Mutations in a minibinder against nicotinate-nucleotide adenylyltransferase

The site on this probable nicotinate-nucleotide adenylyltransferase from Gammaproteobacteria posed a mixed chemical problem. Its strands offered glycines and nonpolar side chains, while its loops carried prolines, histidines and arginines. A 66-residue minibinder had to cover the greasy surfaces without stranding polar groups away from water.

Target sequence: MIGLLGGTFDPIHFGHLRPALEIRDALGLDELRFLPCRIPPHRGTPRESAQTRAALVAQALADEAGFALDRRELGREGPSYTVDTLESFRAELGAQVGLCWIMGRDAFNGLPKWHRPHDVLRLAHIVVAQRPGEEGEPGAALAEMIAGRVSESLTELTQQPAGCVAFVDVTQLAISATMIREALARGQSARFLVPERVWETIRAEGLYGWKNAATEAANSG

Starting binder sequence: GRRRYIIEELEYEVEYKGETYTFETEVEVPDNDDFASTEEYKELLYKADEELKKEAEEFLKEKKRQ

Co-folded model of the target and the binder:
């Protein structure tokens, strides 16, 4: 089975990496792929390029076997939805490889409104990351969509290439890319919110508007 | 709803006969973190981006007729 984790990764941080590790281990995944999505140009506020975001992901994953960067969404022109990505994986890997699309509970609650949500379930399993003891009943549309698909054991996922829904309890950290970008814009450190290699690159290249007081003084002078 | 939303300010630049024309729009998207969905973010953001590009293309067609 191969796990698939989409995200902006703007930047990647431990709020991505810790749950991703726990899911890989809980499911016994052969590989978990990180798929940065395309972000269109923005006015004013600094955003980093797809190349920079992907490089930060690669740096974050460098020492962890079984994690990989997958750039396929970055190279796609026009609308690029989860179903398009999954179709590309099926074209590459065939119909028999287990695929797990990994998402958080808030994303899962919105599944009925996705682009072609039934095709997503035809092409992959859905793995929902949640906090231990998290409770909640799906709304009527979601409940109908997933009826008969919820797996009570991870063994069921290994028996089919797609079509199951599983819930996995993970450690969720109160870390967000928005929080990090805001802190960096204020000159605050992202150390210990991201892997050290990622922080070193952010600092050295002044990413997301970050400026060291010493570096700022030298550049002004 | 209860979901936090943020405003993303998109731009798209085109050049025609040495002049740069900038098209801009705002789109409200979920302030989703990480395991929060990129799917709703993608749908709203990419739709706004495609509409912006379509606006720019119609502008260029009109410029070429002048």
């Amino acid at each position: 089975m191969i796990g698939l984790l989409g995200g902006t990764f703007d930047p990647i941080h431990f709020g991505h990496l810790r749950p991703a590790l726990e899911i890989r281990d809980a499911l016994g995944l052969d590989e978990l792929r990180f798929l940065p999505c395309r972000i269109p140009p923005h006015r004013g506020t600094p955003r980093e390029s797809a190349q920079t975001r992907a490089a930060l992901v690669a740096q974050a994953l460098a020492d962890e076997a079984g994690f990989a960067l997958d750039r396929r969404e970055l190279g796609r022109e026009g609308p690029s939805y989860t179903v398009d990505t999954l179709e590309s994986f099926r074209a590459e890997l065939g119909a028999q490889v287990g695929l797990c699309w990994i998402m958080g509970r808030d994303a899962f609650n919105g599944l009925p409104k996705w682009h072609r949500p039934h095709d997503v379930l035809r092409l992959a399993h859905i793995v929902v990351a949640q906090r231990p003891g998290e409770e909640g009943e799906p709304g009527a549309a979601l409940a109908e969509m997933i009826a008969g698909r919820v797996s009570e054991s991870l063994t069921e996922l290994t028996q089919q290439p797609a079509g199951c829904v599983a819930f996995v309890d993970v450690t969720q950290l109160a870390i967000s890319a928005t929080m990090i970008r805001e802190a960096l814009a204020r000159g605050q450190s992202a150390r210990f919110l991201v892997p050290e290699r990622v922080w070193e690159t952010i600092r050295a290249e002044g990413l997301y508007g970050w400026k060291n007081a010493a570096t700022e003084a030298a550049n002004s002078g | 709803g209860r979901r936090r939303y943020i405003i993303e300010e998109l731009e798209y630049e085109v050049e025609y006969k040495g002049e740069t024309y900038t098209f801009e729009t705002e789109v409200e998207v979920p302030d989703n973190d990480d395991f929060a969905s990129t799917e709703e973010y993608k749908e709203l953001l990419y739709k706004a981006d495609e509409e912006l590009k379509k606006e720019a293309e119609e502008f260029l067609k009109e410029k070429k007729r002048q």

All structures were predicted, and each reported effect reflects a model's assessment of the interface, not a measurement.

In the starting model, the binder's first strand paired with the target loop from P41 to R43. A binder loop placed F35 against target L5, H16, P19 and I102, and the following helix lay along target R38, P40 and Y81.

1. A36S with Y46W was predicted to be advantageous relative to the starting design. The loop alanine had only grazed target A107, whereas serine hydrogen-bonded to the backbone of target G104, which binder F35 released. Binder S37 also gained a backbone bond to target G6. In the helix, tryptophan kept the tyrosine's bond to the target R38 backbone and traded contact with target S80 for I39. Either the new hydroxyl or the broader ring could have helped. This mutant became the working design.

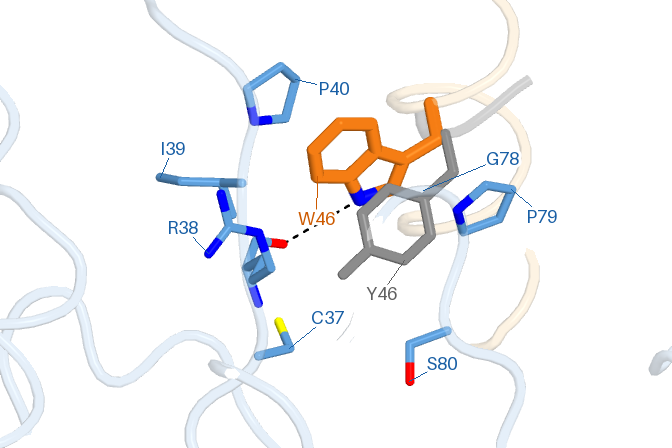
Y46W beside target R38, I39, P40 and P79, with the old side chain in gray, the new one in orange and target residues in blue. In every panel, a dashed line is a polar contact in that particular model; the description keeps to bonds found in a majority of the models.

2. L10I, E11W, E24Q and S36A left computed binding about level. On the first strand, isoleucine and tryptophan both added contact with target P41, while on the second, glutamine replaced a salt bridge to target R43 with a hydrogen bond. Alanine gave up the loop's bond to target G104. Gains and losses may have cancelled, and the working design was unchanged.

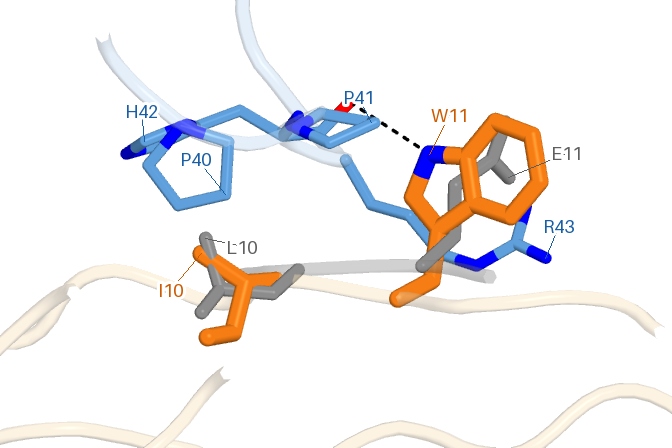
E11W and L10I with target P40, P41, H42 and R43.

3. With E11V, E26D and T38S, computed binding went up. Valine, whose branched side chain suits a strand, preserved the backbone pairing with target P41 and also rested against that proline. On the second strand, E26 had lacked a steady partner, but the shorter aspartate formed a salt bridge with target R43. The backbones of binder L10 and T25 bonded to that arginine too, while the loop serine touched target A107 as threonine had. Fuller engagement of the arginine was a plausible cause, and all three mutations were carried forward.

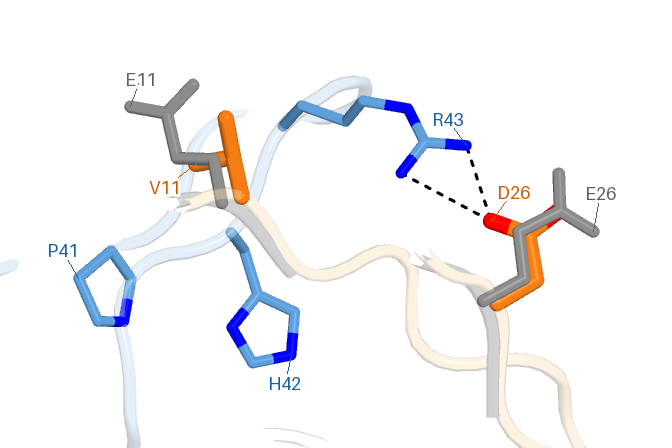
E11V and E26D with target P41, H42 and R43.

4. The mutant carrying E8S and D26S was predicted to bind far more weakly than the working design. On the first strand, E8 had hydrogen-bonded to target H42 and paired with target R47, but serine only brushed the histidine. D26S removed a salt bridge to target R43. Stripping acids from beside this basic loop probably loosened the strands, although the cost could not be divided between the mutations. Neither was kept.

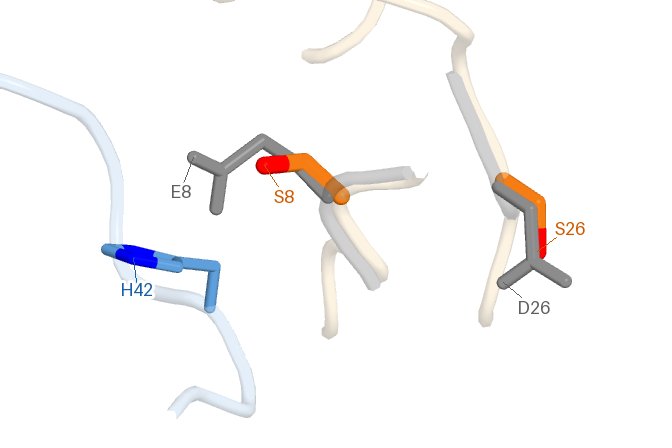
E8S and D26S with target H42, the old binder overlaid on the new pose.

5. R3S, V11E, E19K and D49H were predicted to be tolerated, without a gain, and were not adopted. Serine lost a contact with target D106, position 19 stayed off the interface, and histidine lay against target P40 as the helix aspartate had. Glutamate at binder position 11 reproduced the valine's contacts, suggesting that backbone pairing mattered more there than the particular side chain.

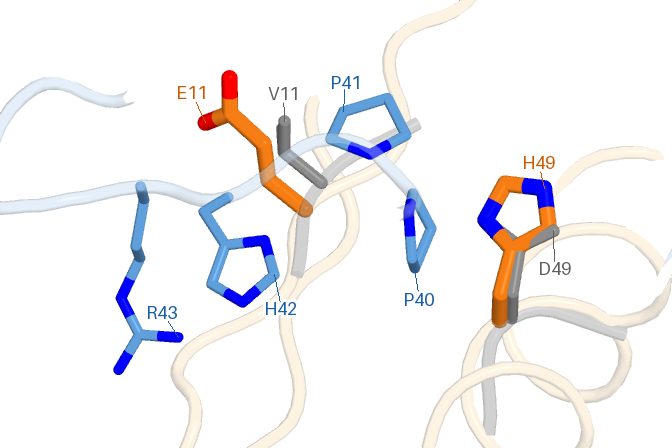
V11E and D49H alongside target P40 through R43.

6. The combination of E8Q, E24R, E39L and L45I was computed to be unfavorable and was dropped. In the helix, E39 had hydrogen-bonded to the side chain and backbone of target T82. Leucine, unable to do so, lay against target G6, W101, M103 and W114 in a shifted pose. The strand mutations removed salt bridges to target R47 and R43, while isoleucine retained the contacts of binder L45. Lost polar anchoring seemed the likeliest explanation.

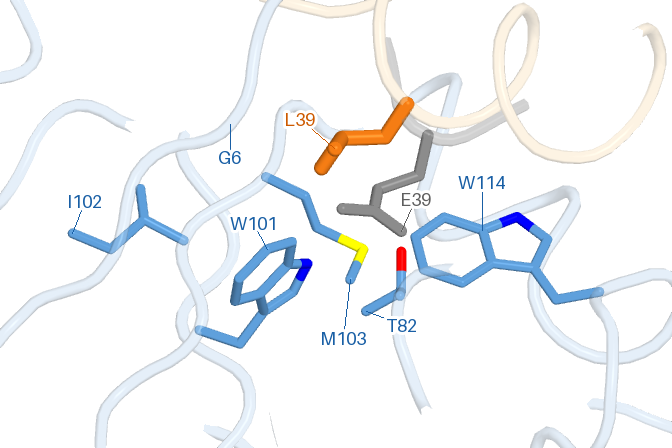
E39L among target G6, T82, W101, M103 and W114, with the old binder superimposed on the new pose.

7. E39H and K42R sent computed binding down. Histidine left target T82 for G6 and W101. Arginine kept the lysine's salt bridge to target E73 and reached target T82 itself, yet the binder moved and its V11 lost backbone pairing with target P41. This suggested that the glutamate at binder position 39 helped set the whole pose. The working design stood.

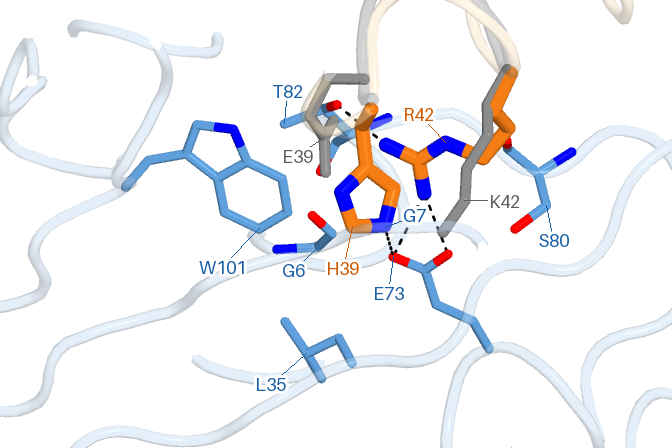
E39H and K42R near target G6, E73, T82 and W101, with the old binder laid over the new pose.

8. For L44I, D49Y and E50Y, all in the helix, the predicted effect was neutral. Position 44 made no steady contact before or after. Y49 extended the aspartate's contact from target P40 to P41, and Y50 bonded to the target G78 backbone where glutamate had found no partner. The added contacts did not explain the flat result, and the mutations were set aside.

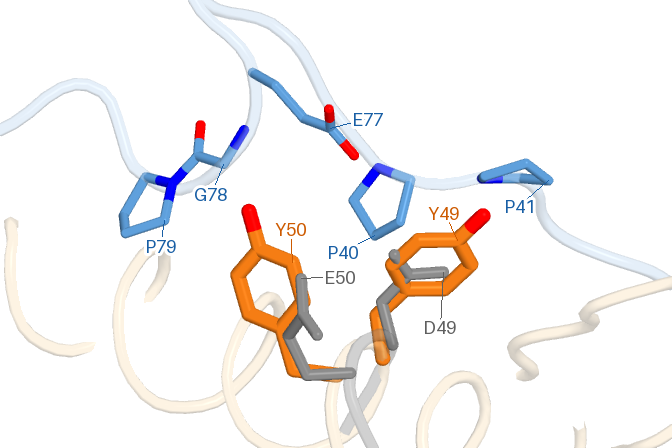
D49Y and E50Y beside target P40, P41, G78 and P79.

9. S36M, E39R and Y41F were predicted to be damaging and were discarded. Methionine exchanged the serine's bond to target G104 for nonpolar contacts with target L5, P19 and I102. Arginine paired with target E73 and still bonded to target T82, though no longer to its backbone. Phenylalanine met target I39 and T45 instead of T8. The pose shifted, and binder E8 and E9 lost bonds to the basic loop, perhaps because the longer side chains at 36 and 39 needed room.

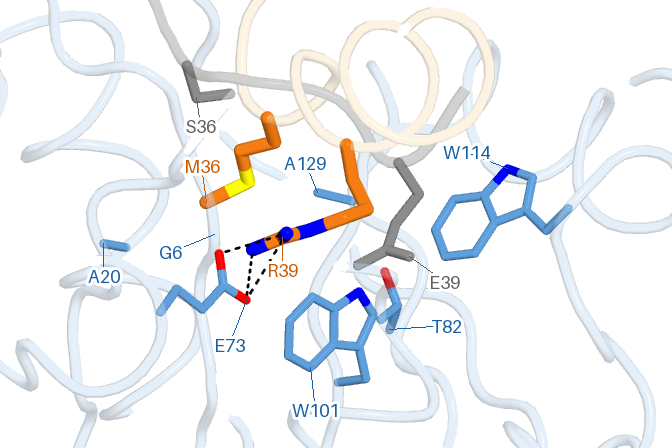
E39R and S36M with target G6, E73, T82, W101 and W114, the old binder overlaid on the new pose.

10. With G1N, R3L, E8H and N32H, computed binding went down sharply, so none was retained. The loop mutations looked mild: position 1 stayed free, leucine still met target D106, and H32 settled against target T8. Histidine at position 8, however, only skimmed target H42 and R47, and neighboring binder L10 lost its hold on the same loop. As in mutant 4, the missing E8 carboxylate was the leading suspect.

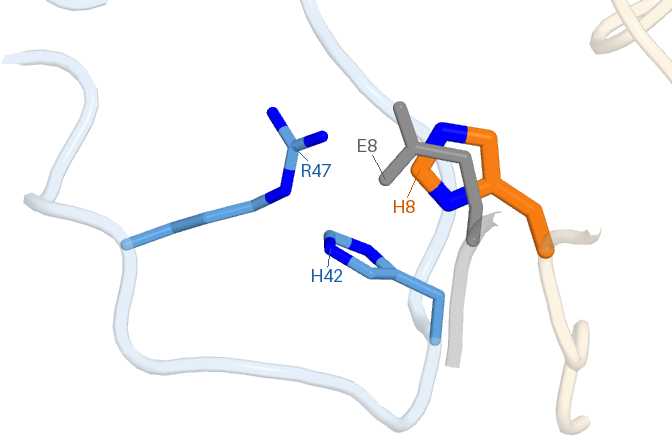
E8H with target H42 and R47.

11. L10R with K42Q was computed to be strongly unfavorable. The strand leucine had rested on target P40 and H42. Arginine left that proline and hydrogen-bonded to target P41 and H42, while binder E8 lost the histidine and binder E9 lost its backbone pairing. Glutamine kept the helix's bond to target S80 but not the salt bridge to target E73. Disruption of the strand was a reasonable inference, though unisolated, and both mutations were dropped.

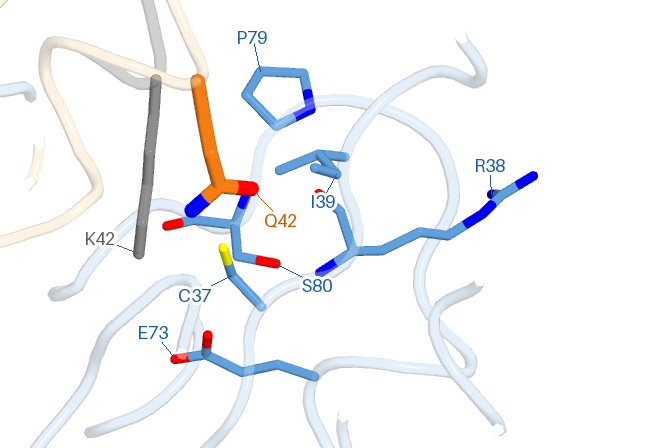
K42Q near target C37, E73, P79 and S80.

12. D26Y and F35S gave a mutant predicted to bind much more weakly. The loop phenylalanine had filled a largely nonpolar pocket lined by target L5, H16, P19, I102, M103 and A129, whereas serine scarcely reached target G6. Emptying this pocket was probably costly, although tyrosine also forfeited the aspartate's salt bridge to target R43. The working design was retained.

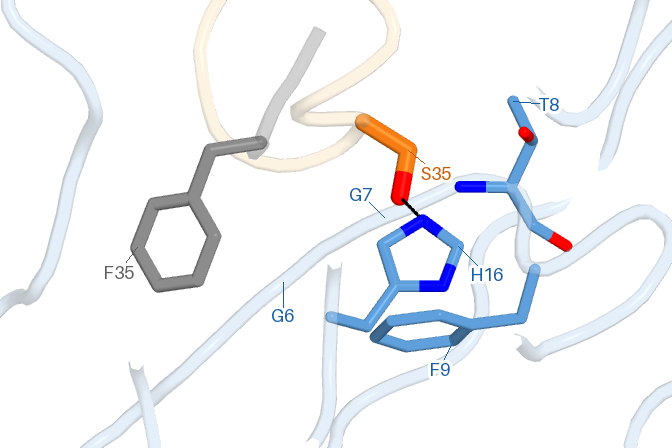
F35S with target G6, G7, T8, F9 and H16, the old binder superimposed on the new pose.

13. The mutant with N32V, S37A, Y41R and K42D was predicted to bind more tightly. In the loop, valine gained contact with target D106, and alanine preserved the backbone pairing with target G6. In the helix, arginine lost the tyrosine's contact with target T8, and aspartate held the target S80 backbone without the salt bridge to target E73, which therefore appeared dispensable. Binder E9 gained a salt bridge to target R43, but like charges came close elsewhere. The contacts gave no clear cause for the gain. All four mutations entered the working design.

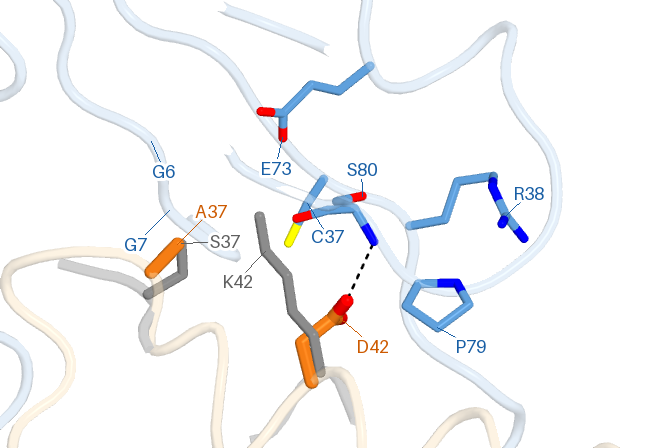
K42D and S37A with target G6, G7, C37, E73 and S80.

14. E24Q, D34T and D42L lowered computed binding and were not kept. In the loop, D34 had hydrogen-bonded to target H13, H16 and A177, but threonine made only glancing contacts. Leucine touched target C37 in place of the bond to target S80, and glutamine again reduced a target R43 salt bridge to a hydrogen bond. Since E24Q had been tolerated within mutant 2, the other mutations seemed more likely responsible.

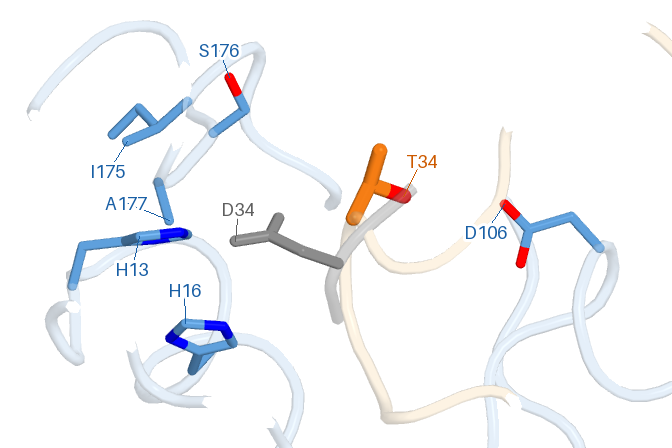
D34T among target H13, H16, D106, S176 and A177.

15. V11A, S36V and E43Q were predicted to be severely damaging. Alanine kept the strand pairing but lost the valine's side-chain contact with target P41 through R43. Valine at 36 met target L5 and M103 but had no hydroxyl for target G104, and glutamine held target Y81 while losing P79. Alanine at 36 had been tolerated within mutant 2, so branching in the loop or too little bulk at 11 may have mattered more than the lost hydroxyl. The mutant was discarded.

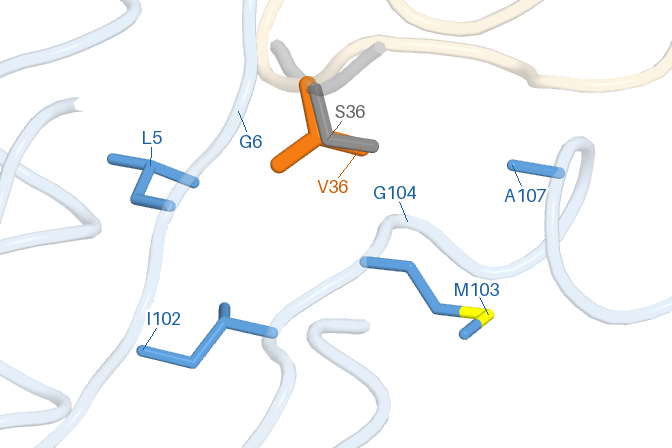
S36V beside target L5, G6, M103 and G104.

16. After D49Y, E50Y and A56G, computed binding was essentially unchanged, and the working design stayed as it was. The tyrosines again added contacts with target P41 and G78, and helix position 56 remained clear of the target. Together with mutant 8, this suggested that extra aromatic surface here offered little.

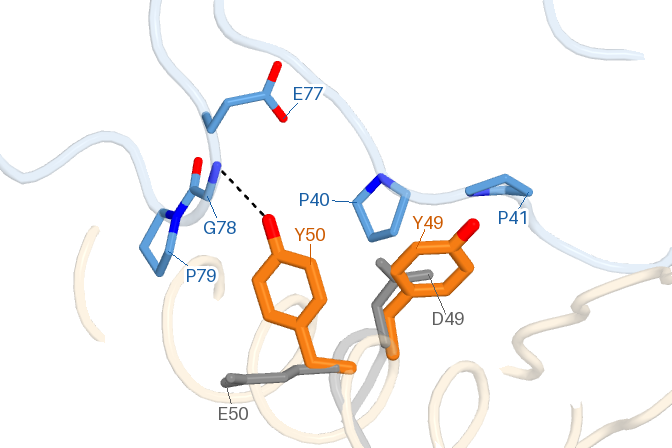
D49Y and E50Y with target P40, P41, E77 and G78.

17. E9Y, V11L, D42H and W46Y were computed to be unfavorable and were left out. Y9 retained backbone pairing with target R43 but lost the glutamate's salt bridge, and leucine lost the valine's side-chain contact with target P41. Histidine kept the bond to target S80 and added contact with target C37 and P79, while Y46 touched the same residues as tryptophan. The visible losses lay on the strand, though no mutation could be singled out.

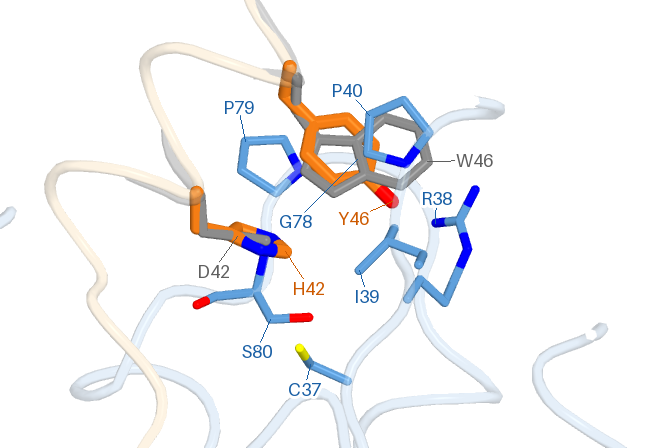
W46Y and D42H near target C37, R38, P40, P79 and S80.

The best design was mutant 13, which combined A36S, Y46W, E11V, E26D, T38S, N32V, S37A, Y41R and K42D. It was predicted to bind far more tightly than the starting design, and its interface was modelled with confidence.

Final binder sequence: GRRRYIIEELVYEVEYKGETYTFETDVEVPDVDDFSASEERDELLWKADEELKKEAEEFLKEKKRQ

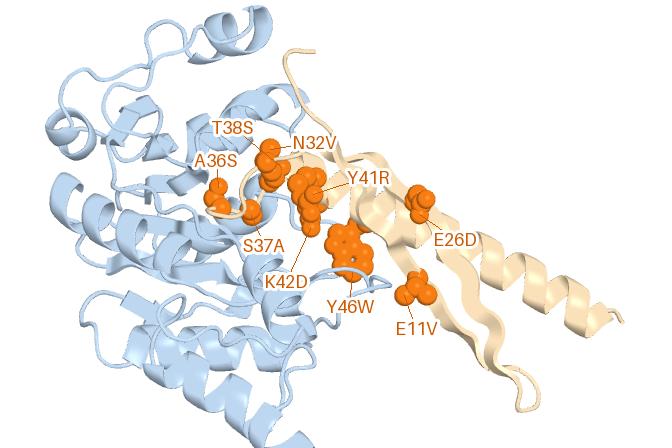
The final complex, with the target in pale blue, the binder in pale orange and side chains that differ from the start as orange spheres.

Because mutations came in groups, the preferences at single positions remained inferences. Along the target loop from P40 to R47, the predictions favored a backbone-paired binder strand supported by acids: E8 toward target H42 and R47, and binder E9, E24 and D26 around target R43. Binder position 10 suited an aliphatic residue, and position 11 accepted valine, glutamate or tryptophan, each large enough to lie against that loop.

In the binder's loop, the predictions favored D34 beside target H13 and A177, a phenylalanine at 35 to fill the nonpolar pocket, and small residues at 36 to 38 against the target's glycine-rich strands. In its helix, they favored E39 bonded to target T82, a polar residue at 42 for the target S80 backbone, and a large aromatic at 46 across target R38 to P40. They disfavored mutants that removed binder E8, D34 or E39, shrank F35, put arginine at 10 or crowded position 36, and they gave no reward for larger side chains at binder positions 49 and 50.